# Designing a nanobody against a phage repressor protein

The target is a phage repressor protein from Gammaproteobacteria, possibly just one domain of it.

Target sequence: MDTKSAEAVISRLKLLLRADSDAELCRVTGVNKQTLSNWKSRNSVPYSLCVQIAEEKAVSLDWLLTGSGPMTRGAAPETAQVAEPSATYVTNPKERALLELFKELSEEDQREICRDAEEKKRMSDIEAQLKEVQAKLDALKNTG

The binder is a 112-residue nanobody, numbered sequentially rather than by an antibody scheme.

Starting binder: EVQLVESGGGLVQAGGSLRLSCVASGITLGNKILAWYRQPPGNERDWVATIGIYGTNYADSVKGRFTVSRDNAKNTLYLQMNSLEPEDTATYYCWDLANQIWGQGTLVTVSS

A model of the two together, with the target as the first chain:
């Protein structure tokens, strides 16, 4: 699929706005169904809507229009760190330090650390899901 | 700080009309995407209408009876409700997409 097509852009808008369907996207944005259908059928990217949503939600317009790069704005790489090819995707100093230590370990130790990390991630994912649900409930309750 | 304050609710007979207001402070409404939702007693919050740069979209249950508009000079979003039915009884909330905030709501009761 062409990531710059109107359909691809509309799919990313649905993802960003947590709209499970075209109907929900229309509800959230105020766009009527005929207009949305015309954009898809004519491959007409809704640039004005994209600019407005990107500005309102602090989201990368590049990601929204092309599918490239990070979804959120403002992620900057650290400039003072020792860089390796894999480190170009790592912006957290603790992650870089951990990766450096990991590379010094034997393959057996690396494998065990990966297993331990997977288990900790599963536990952390459960905790994060609980916090996310609670935050959404609190937001709905506070504003009505 | 951003706040939305709804007003204009009350008791009205079936077939009657009300106009709800949502006054914003801490933000300029401009062409921002804004919506009305309602929560009937004992039920979940339902979408009513959204106004954005491409126009206004309405829930099927209110289409033709409700009109959303805004007055940027007064920084206010309006919901004109005509031909009210008992099923329209709910607490009405305005909502701002950008800041993901709600107002405190205004109660509309439609009696037979």
């Amino acid at each position: 699929m062409d990531t710059k097509s109107a359909e691809a852009v509309i799919s990313r808008l649905k993802l960003l706005l947590r709209a499970d369907s075209d109907a929900e996207l229309c509800r959230v944005t105020g766009v009527n169904k005929q207009t949305l259908s015309n954009w898809k059928s004519r491959n007409s990217v809704p640039y004005s809507l994209c600019v407005q949503i990107a500005e309102e939600k602090a989201v990368s317009l590049d990601w929204l229009l092309t599918g490239s790069g990070p979804m959120t704005r403002g992620a900057a790489p650290e400039t003072a760190q020792v860089a390796e090819p894999s480190a170009t995707y790592v912006t957290n100093p603790k992650e870089r330090a951990l990766l450096e230590l990991f590379k010094e370990l034997s393959e057996e130790d690396q494998r065990e650390i990966c297993r331990d990390a997977e288990e900790k991630k599963r536990m952390s994912d459960i905790e994060a899901q609980l916090k996310e649900v609670q935050a959404k409930l609190d937001a709905l309750k506070n504003t009505g | 700080e951003v706040q939305l304050v709804e007003s204009g609710g009350g008791l009205v007979q079936a077939g009657g009309s009300l106009r709800l207001s949502c006054v914003a402070s801490g933000i300029t409404l401009g062409n921002k995407i804004l919506a009305w939702y309602r929560q009937p007693p004992g039920n979940e919050r339902d979408w009513v209408a959204t106004i954005g740069i491409y126009g206004t979209n309405y829930a099927d249950s209110v289409k033709g009876r409700f009109t959303v508009s805004r007055d940027n000079a007064k920084n206010t979003l309006y919901l004109q409700m005509n031909s009210l039915e008992p099923e329209d009884t709910a607490t009405y909330y305005c909502w701002d997409l950008a800041n993901q905030i709600w107002g405190q709501g205004t109660l509309v009761t439609v009696s037979s």

The target's site includes a helical stretch from C26 to T29, the loop from G30 to N32, and further helical residues: L17, S48, L49, Q52, I53, E56 and K57. The nanobody meets it with all three CDR loops and framework residue W47.

All structures and binding outcomes here are computed, not measured. Each step makes substitutions in the template, the best design so far.

## Step 1: G52->N and G55->S

Problem: Are G52->N and G55->S, both in CDR2, predicted to benefit target engagement?

Solution: Yes, greatly, and the variant becomes the template. Binder G52 only grazes target T29, whereas N52 hydrogen-bonds to the backbone of target T29 and G30. Binder S55, like the glycine before it, just brushes target G30.

The pose shifts too. Binder K32 and I33 gain contacts with target E56, and I33 with target I53, while binder Y54 leaves target V31 and W39. An amide suits exposed backbone, so asparagine plausibly helps, though the pair shares the credit.

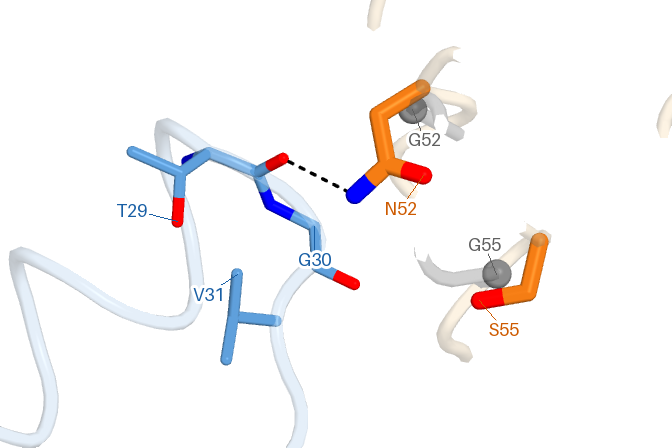
G52->N and G55->S beside target T29, G30 and V31, with old side chains gray, new ones orange and target residues blue. Throughout, dashed lines are the polar contacts of just the one model drawn; the text goes by what most predictions agree on, which may be fewer bonds.

## Step 2: L97->R

Problem: By our best estimate, does L97->R in CDR3 strengthen, weaken or preserve binding?

Solution: It weakens predicted binding sharply, so the template stays. Binder L97 rests against target L17 and K57, with a backbone hydrogen bond to K57. The arginine variant has no reliable pose. A positive charge probably sits poorly between a leucine and a lysine.

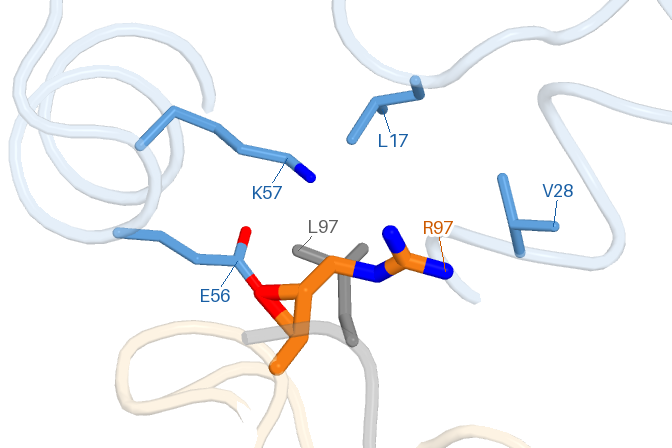
L97->R near target L17, V28, E56 and K57.

## Step 3: Y54->F and L97->F

Problem: What happens to predicted affinity with Y54->F in CDR2 and L97->F in CDR3?

Solution: It rises, and both substitutions enter the template. Binder F54 keeps tyrosine's packing against target S48 but loses the hydrogen bond. Binder F97 retains leucine's contacts and adds target V28, I53 and E56, suggesting that the larger ring fills this partly hydrophobic patch better.

The pose moves, adding hydrogen bonds from binder I53, S55 and N57 to target Q52, G30 and C26, respectively. Binder N52 loses its bond to target G30, binder Q100 its bond to target K57, and binder I33 its contact with target I53. Neither substitution is tested alone.

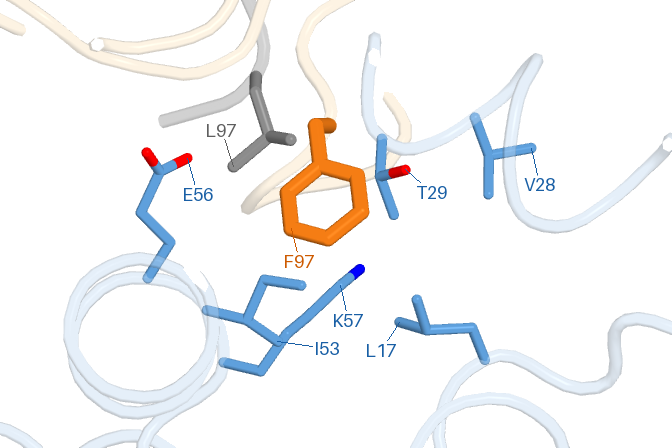
L97->F among target L17, V28, I53, E56 and K57.

## Step 4: T50->K and N99->T

Problem: Would swapping the template for the variant with T50->K in CDR2 and N99->T in CDR3 improve predicted binding?

Solution: No, it is a large setback, and we keep the template. Binder T50 hydrogen-bonds to the backbone of target R27 and nestles against target T29 and G30, while binder N99 has no lasting contact. The variant cannot be placed with confidence. A long lysine in threonine's snug spot is the likelier cause.

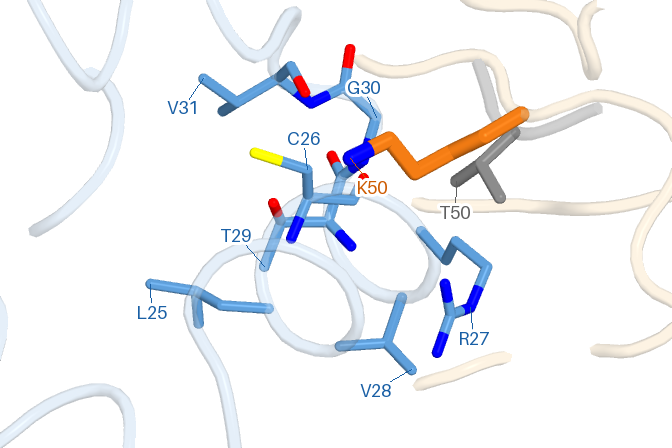
T50->K, laid over the template's pose, near target R27, T29 and G30.

## Step 5: N52->M and I53->W

Problem: Could N52->M and I53->W in CDR2 boost binding?

Solution: No, predicted binding drops steeply, and both are discarded. In the template, binder N52 bonds to the backbone of target T29, and binder I53 lies against target Q52, bonding to it through its own backbone. No dependable pose emerges for the variant. Methionine lacks asparagine's amide, and tryptophan may be too bulky.

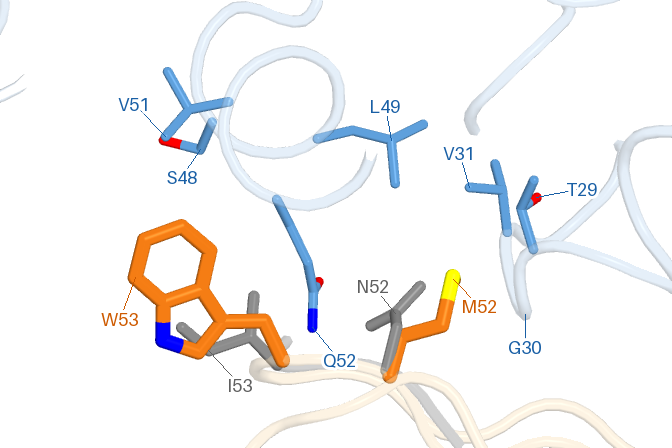
N52->M and I53->W, laid over the template's pose, near target T29, G30, S48 and Q52.

## Step 6: F97->R

Problem: Is F97->R in CDR3 expected to make the binder stick better?

Solution: No, predicted binding is much worse, and phenylalanine stays. Binder F97 touches target L17, V28, I53, E56 and K57, whereas arginine again leaves the pose uncertain. Possible pairing with target E56 apparently cannot repay the cost of putting a charge against hydrophobic side chains.

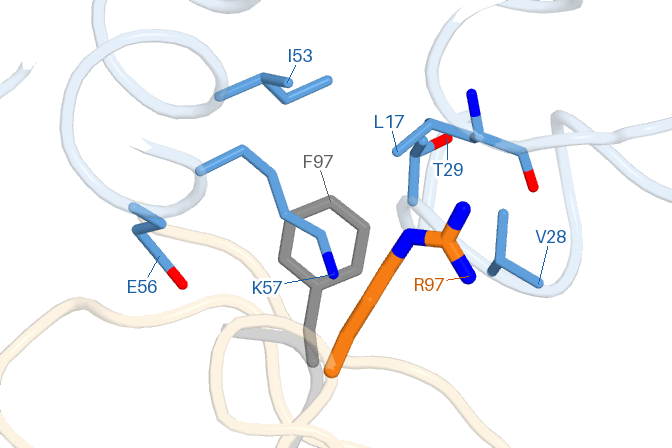
F97->R, laid over the template's pose, among target L17, V28, I53, E56 and K57.

## Step 7: I53->R

Problem: Can I53->R in CDR2 be regarded as beneficial for predicted engagement?

Solution: Yes, it is beneficial in the model, and it joins the template. Binder R53 keeps the backbone hydrogen bond to target Q52 but gives up isoleucine's packing there. No new contact appears, so the contacts do not explain the gain.

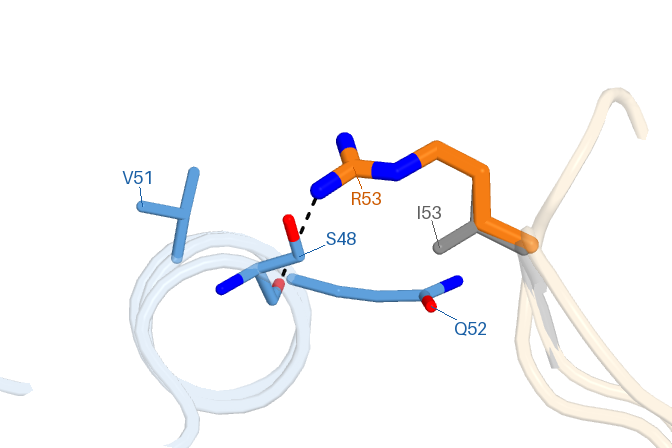
I53->R, with the old binder laid over the new pose, beside target S48, V51 and Q52.

## Step 8: I33->K and I101->H

Problem: Do I33->K in CDR1 and I101->H in CDR3 strengthen, weaken or preserve binding?

Solution: They weaken it greatly, by this estimate, and the template stands. Binder I33 sits against target T29, Q52 and E56, with a backbone bond to E56, while binder I101 makes no consistent contact. The variant finds no convincing pose. Losing isoleucine's compact packing at position 33 is the more obvious suspect, but histidine may contribute.

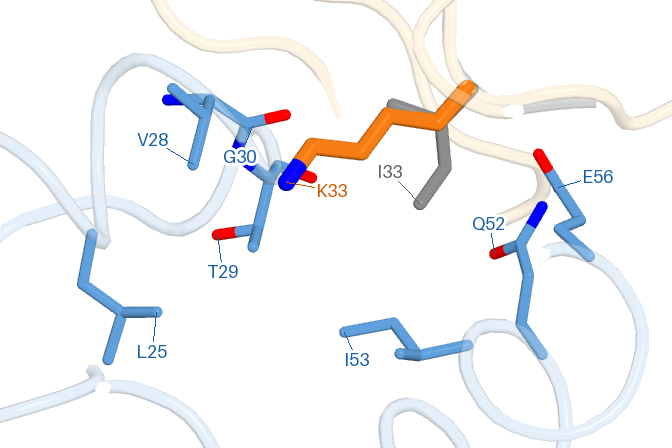
I33->K, laid over the template's pose, near target T29, Q52 and E56.

## Step 9: N52->Q and F97->R

Problem: What happens to predicted affinity when N52->Q enters CDR2 and F97->R enters CDR3?

Solution: It falls a long way, and neither is kept. With no trustworthy pose, neither binder N52's bond to target T29 nor binder F97's packing has a clear replacement. Arginine alone is already very damaging in step 6, so we learn little about glutamine.

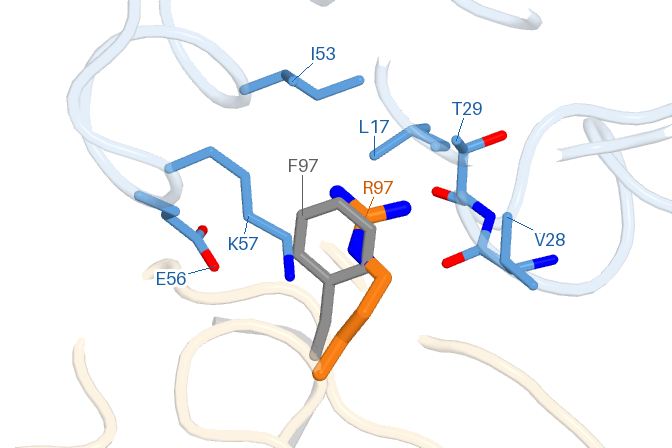
F97->R, laid over the template's pose, near target L17, V28, I53 and K57.

## Step 10: L29->I

Problem: Would trading the template for the L29->I variant, altered in CDR1, improve predicted binding?

Solution: No, it is a lateral change, and the template is retained. Neither leucine nor isoleucine at binder position 29 touches the target consistently, which probably explains why this conservative swap matters so little.

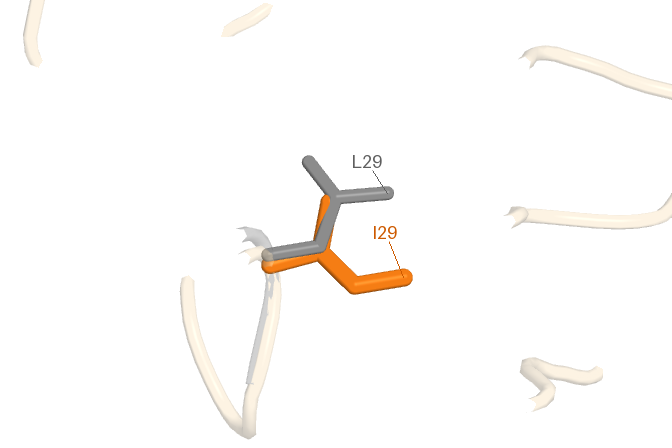
L29->I, with the old binder laid over the new pose and no target residue close enough to draw.

## Step 11: R53->P and F97->H

Problem: Could R53->P in CDR2 and F97->H in CDR3 give binding a boost?

Solution: No, predicted binding is greatly reduced, so both are dropped. Binder P53 touches target Q52 but loses the backbone hydrogen bond. Binder H97 keeps only packing against target K57, abandoning target L17, V28, I53 and E56. Binder K32 also loses target E56, and binder A98 its backbone bond to target K57.

Proline constrains the backbone, and histidine is smaller and more polar than phenylalanine. Either could account for the decline.

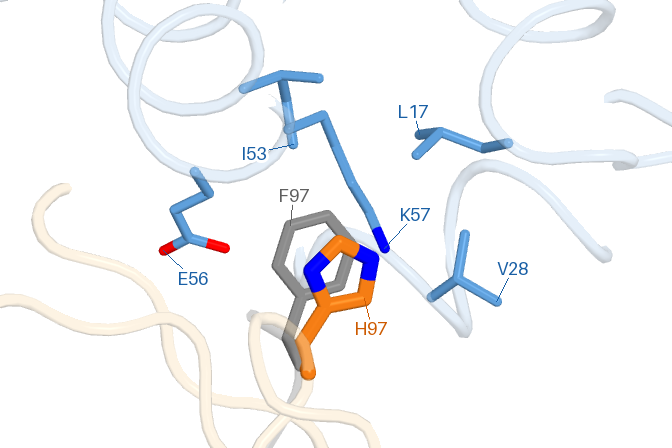
F97->H, with the old binder laid over the new pose, near target L17, V28, I53, E56 and K57.

## Step 12: I33->T and N52->K

Problem: Are I33->T in CDR1 and N52->K in CDR2 expected to make the binder stick better?

Solution: No, predicted binding becomes far worse, and the template is unchanged. Both original residues meet target T29, binder I33 by packing and binder N52 by a hydrogen bond. The variant's placement is uncertain. Threonine offers less hydrophobic surface, and lysine may be too long to replace asparagine.

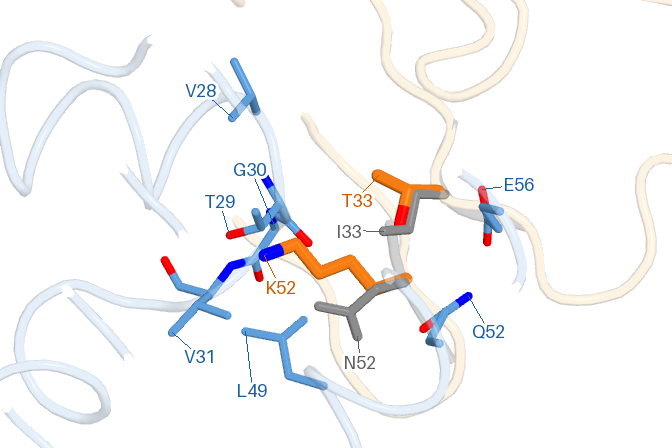
I33->T and N52->K, laid over the template's pose, near target T29, G30, Q52 and E56.

## Step 13: G30->A and L34->A

Problem: Are G30->A and L34->A in CDR1 predicted to benefit engagement?

Solution: No, they are about neutral and are not carried forward. Binder positions 30 and 34 have no stable target contact before or after, so the interface probably has little to gain or lose.

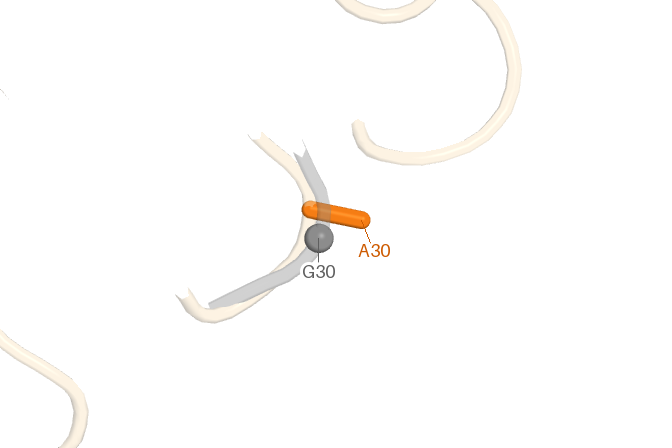
G30->A, with the old binder laid over the new pose and no target residue near enough to show.

## Step 14: N52->H and N57->D

Problem: Would N52->H and N57->D in CDR2 strengthen, weaken or preserve binding?

Solution: They weaken it severely, by this estimate, and the template remains. Binder N57 hydrogen-bonds to the backbone of target C26 and V31 and lies along target G30 to N32, while binder N52 bonds to target T29. The variant yields no credible pose. Aspartate cannot donate hydrogen bonds as asparagine does, and histidine changes the shape, so both may hurt.

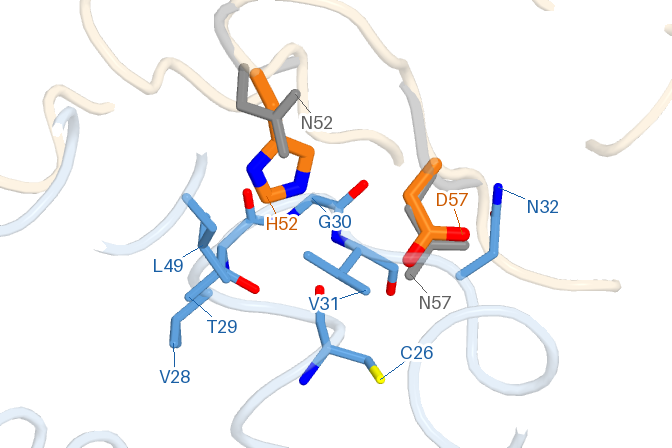
N52->H and N57->D, laid over the template's pose, near target C26, T29, G30, V31 and N32.

## Step 15: L34->A

Problem: What happens to predicted affinity with L34->A alone in CDR1?

Solution: It holds about steady, and we keep the template. Binder position 34 makes no persistent target contact with either side chain. Together with step 13, this suggests that neither alanine matters much.

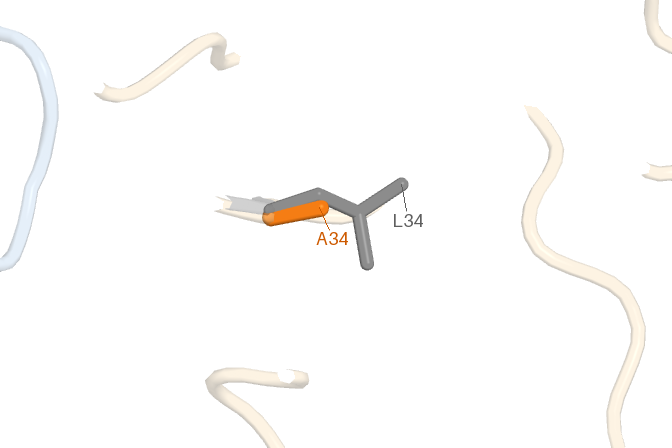
L34->A, with the old binder laid over the new pose and no target residue within drawing range.

## The resulting design

The best design comes from step 7 and carries G52->N, I53->R, Y54->F, G55->S and L97->F. It is predicted to bind far better than the starting nanobody, with a confidently modelled interface.

Final binder: EVQLVESGGGLVQAGGSLRLSCVASGITLGNKILAWYRQPPGNERDWVATINRFSTNYADSVKGRFTVSRDNAKNTLYLQMNSLEPEDTATYYCWDFANQIWGQGTLVTVSS

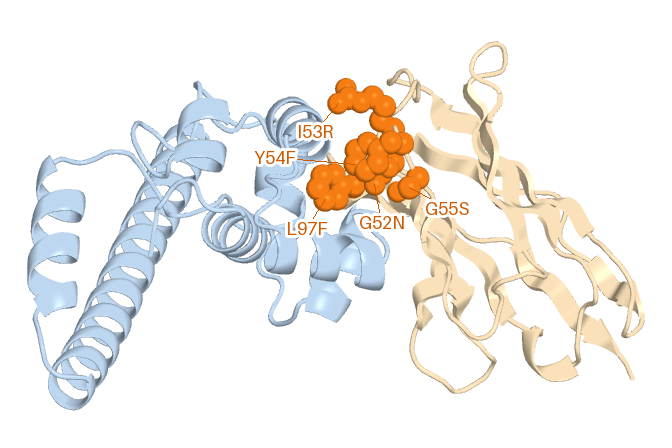
The whole final complex, with the target pale blue, the binder pale orange and side chains that differ from the start as orange spheres.

## What this target wants

The predictions favor a large hydrophobic side chain, here phenylalanine, at binder position 97, facing target L17, V28 and I53. Binder W95 adds packing on target V28, and binder I33 against target T29, Q52 and E56.

Along the target's exposed backbone from C26 to V31, they favor compact hydrogen-bonding side chains: binder T50, N52, S55 and N57, supported by framework W47. At binder position 53, arginine is preferred to isoleucine, with the backbone bond to target Q52 intact.

The clearest thing to avoid is arginine at binder position 97. Variants that replace binder I33, T50, N52 or N57, or pair P53 with H97, also fare badly in the predictions, though always as double substitutions. The small changes tried at binder positions 29, 30 and 34 offer no predicted gain.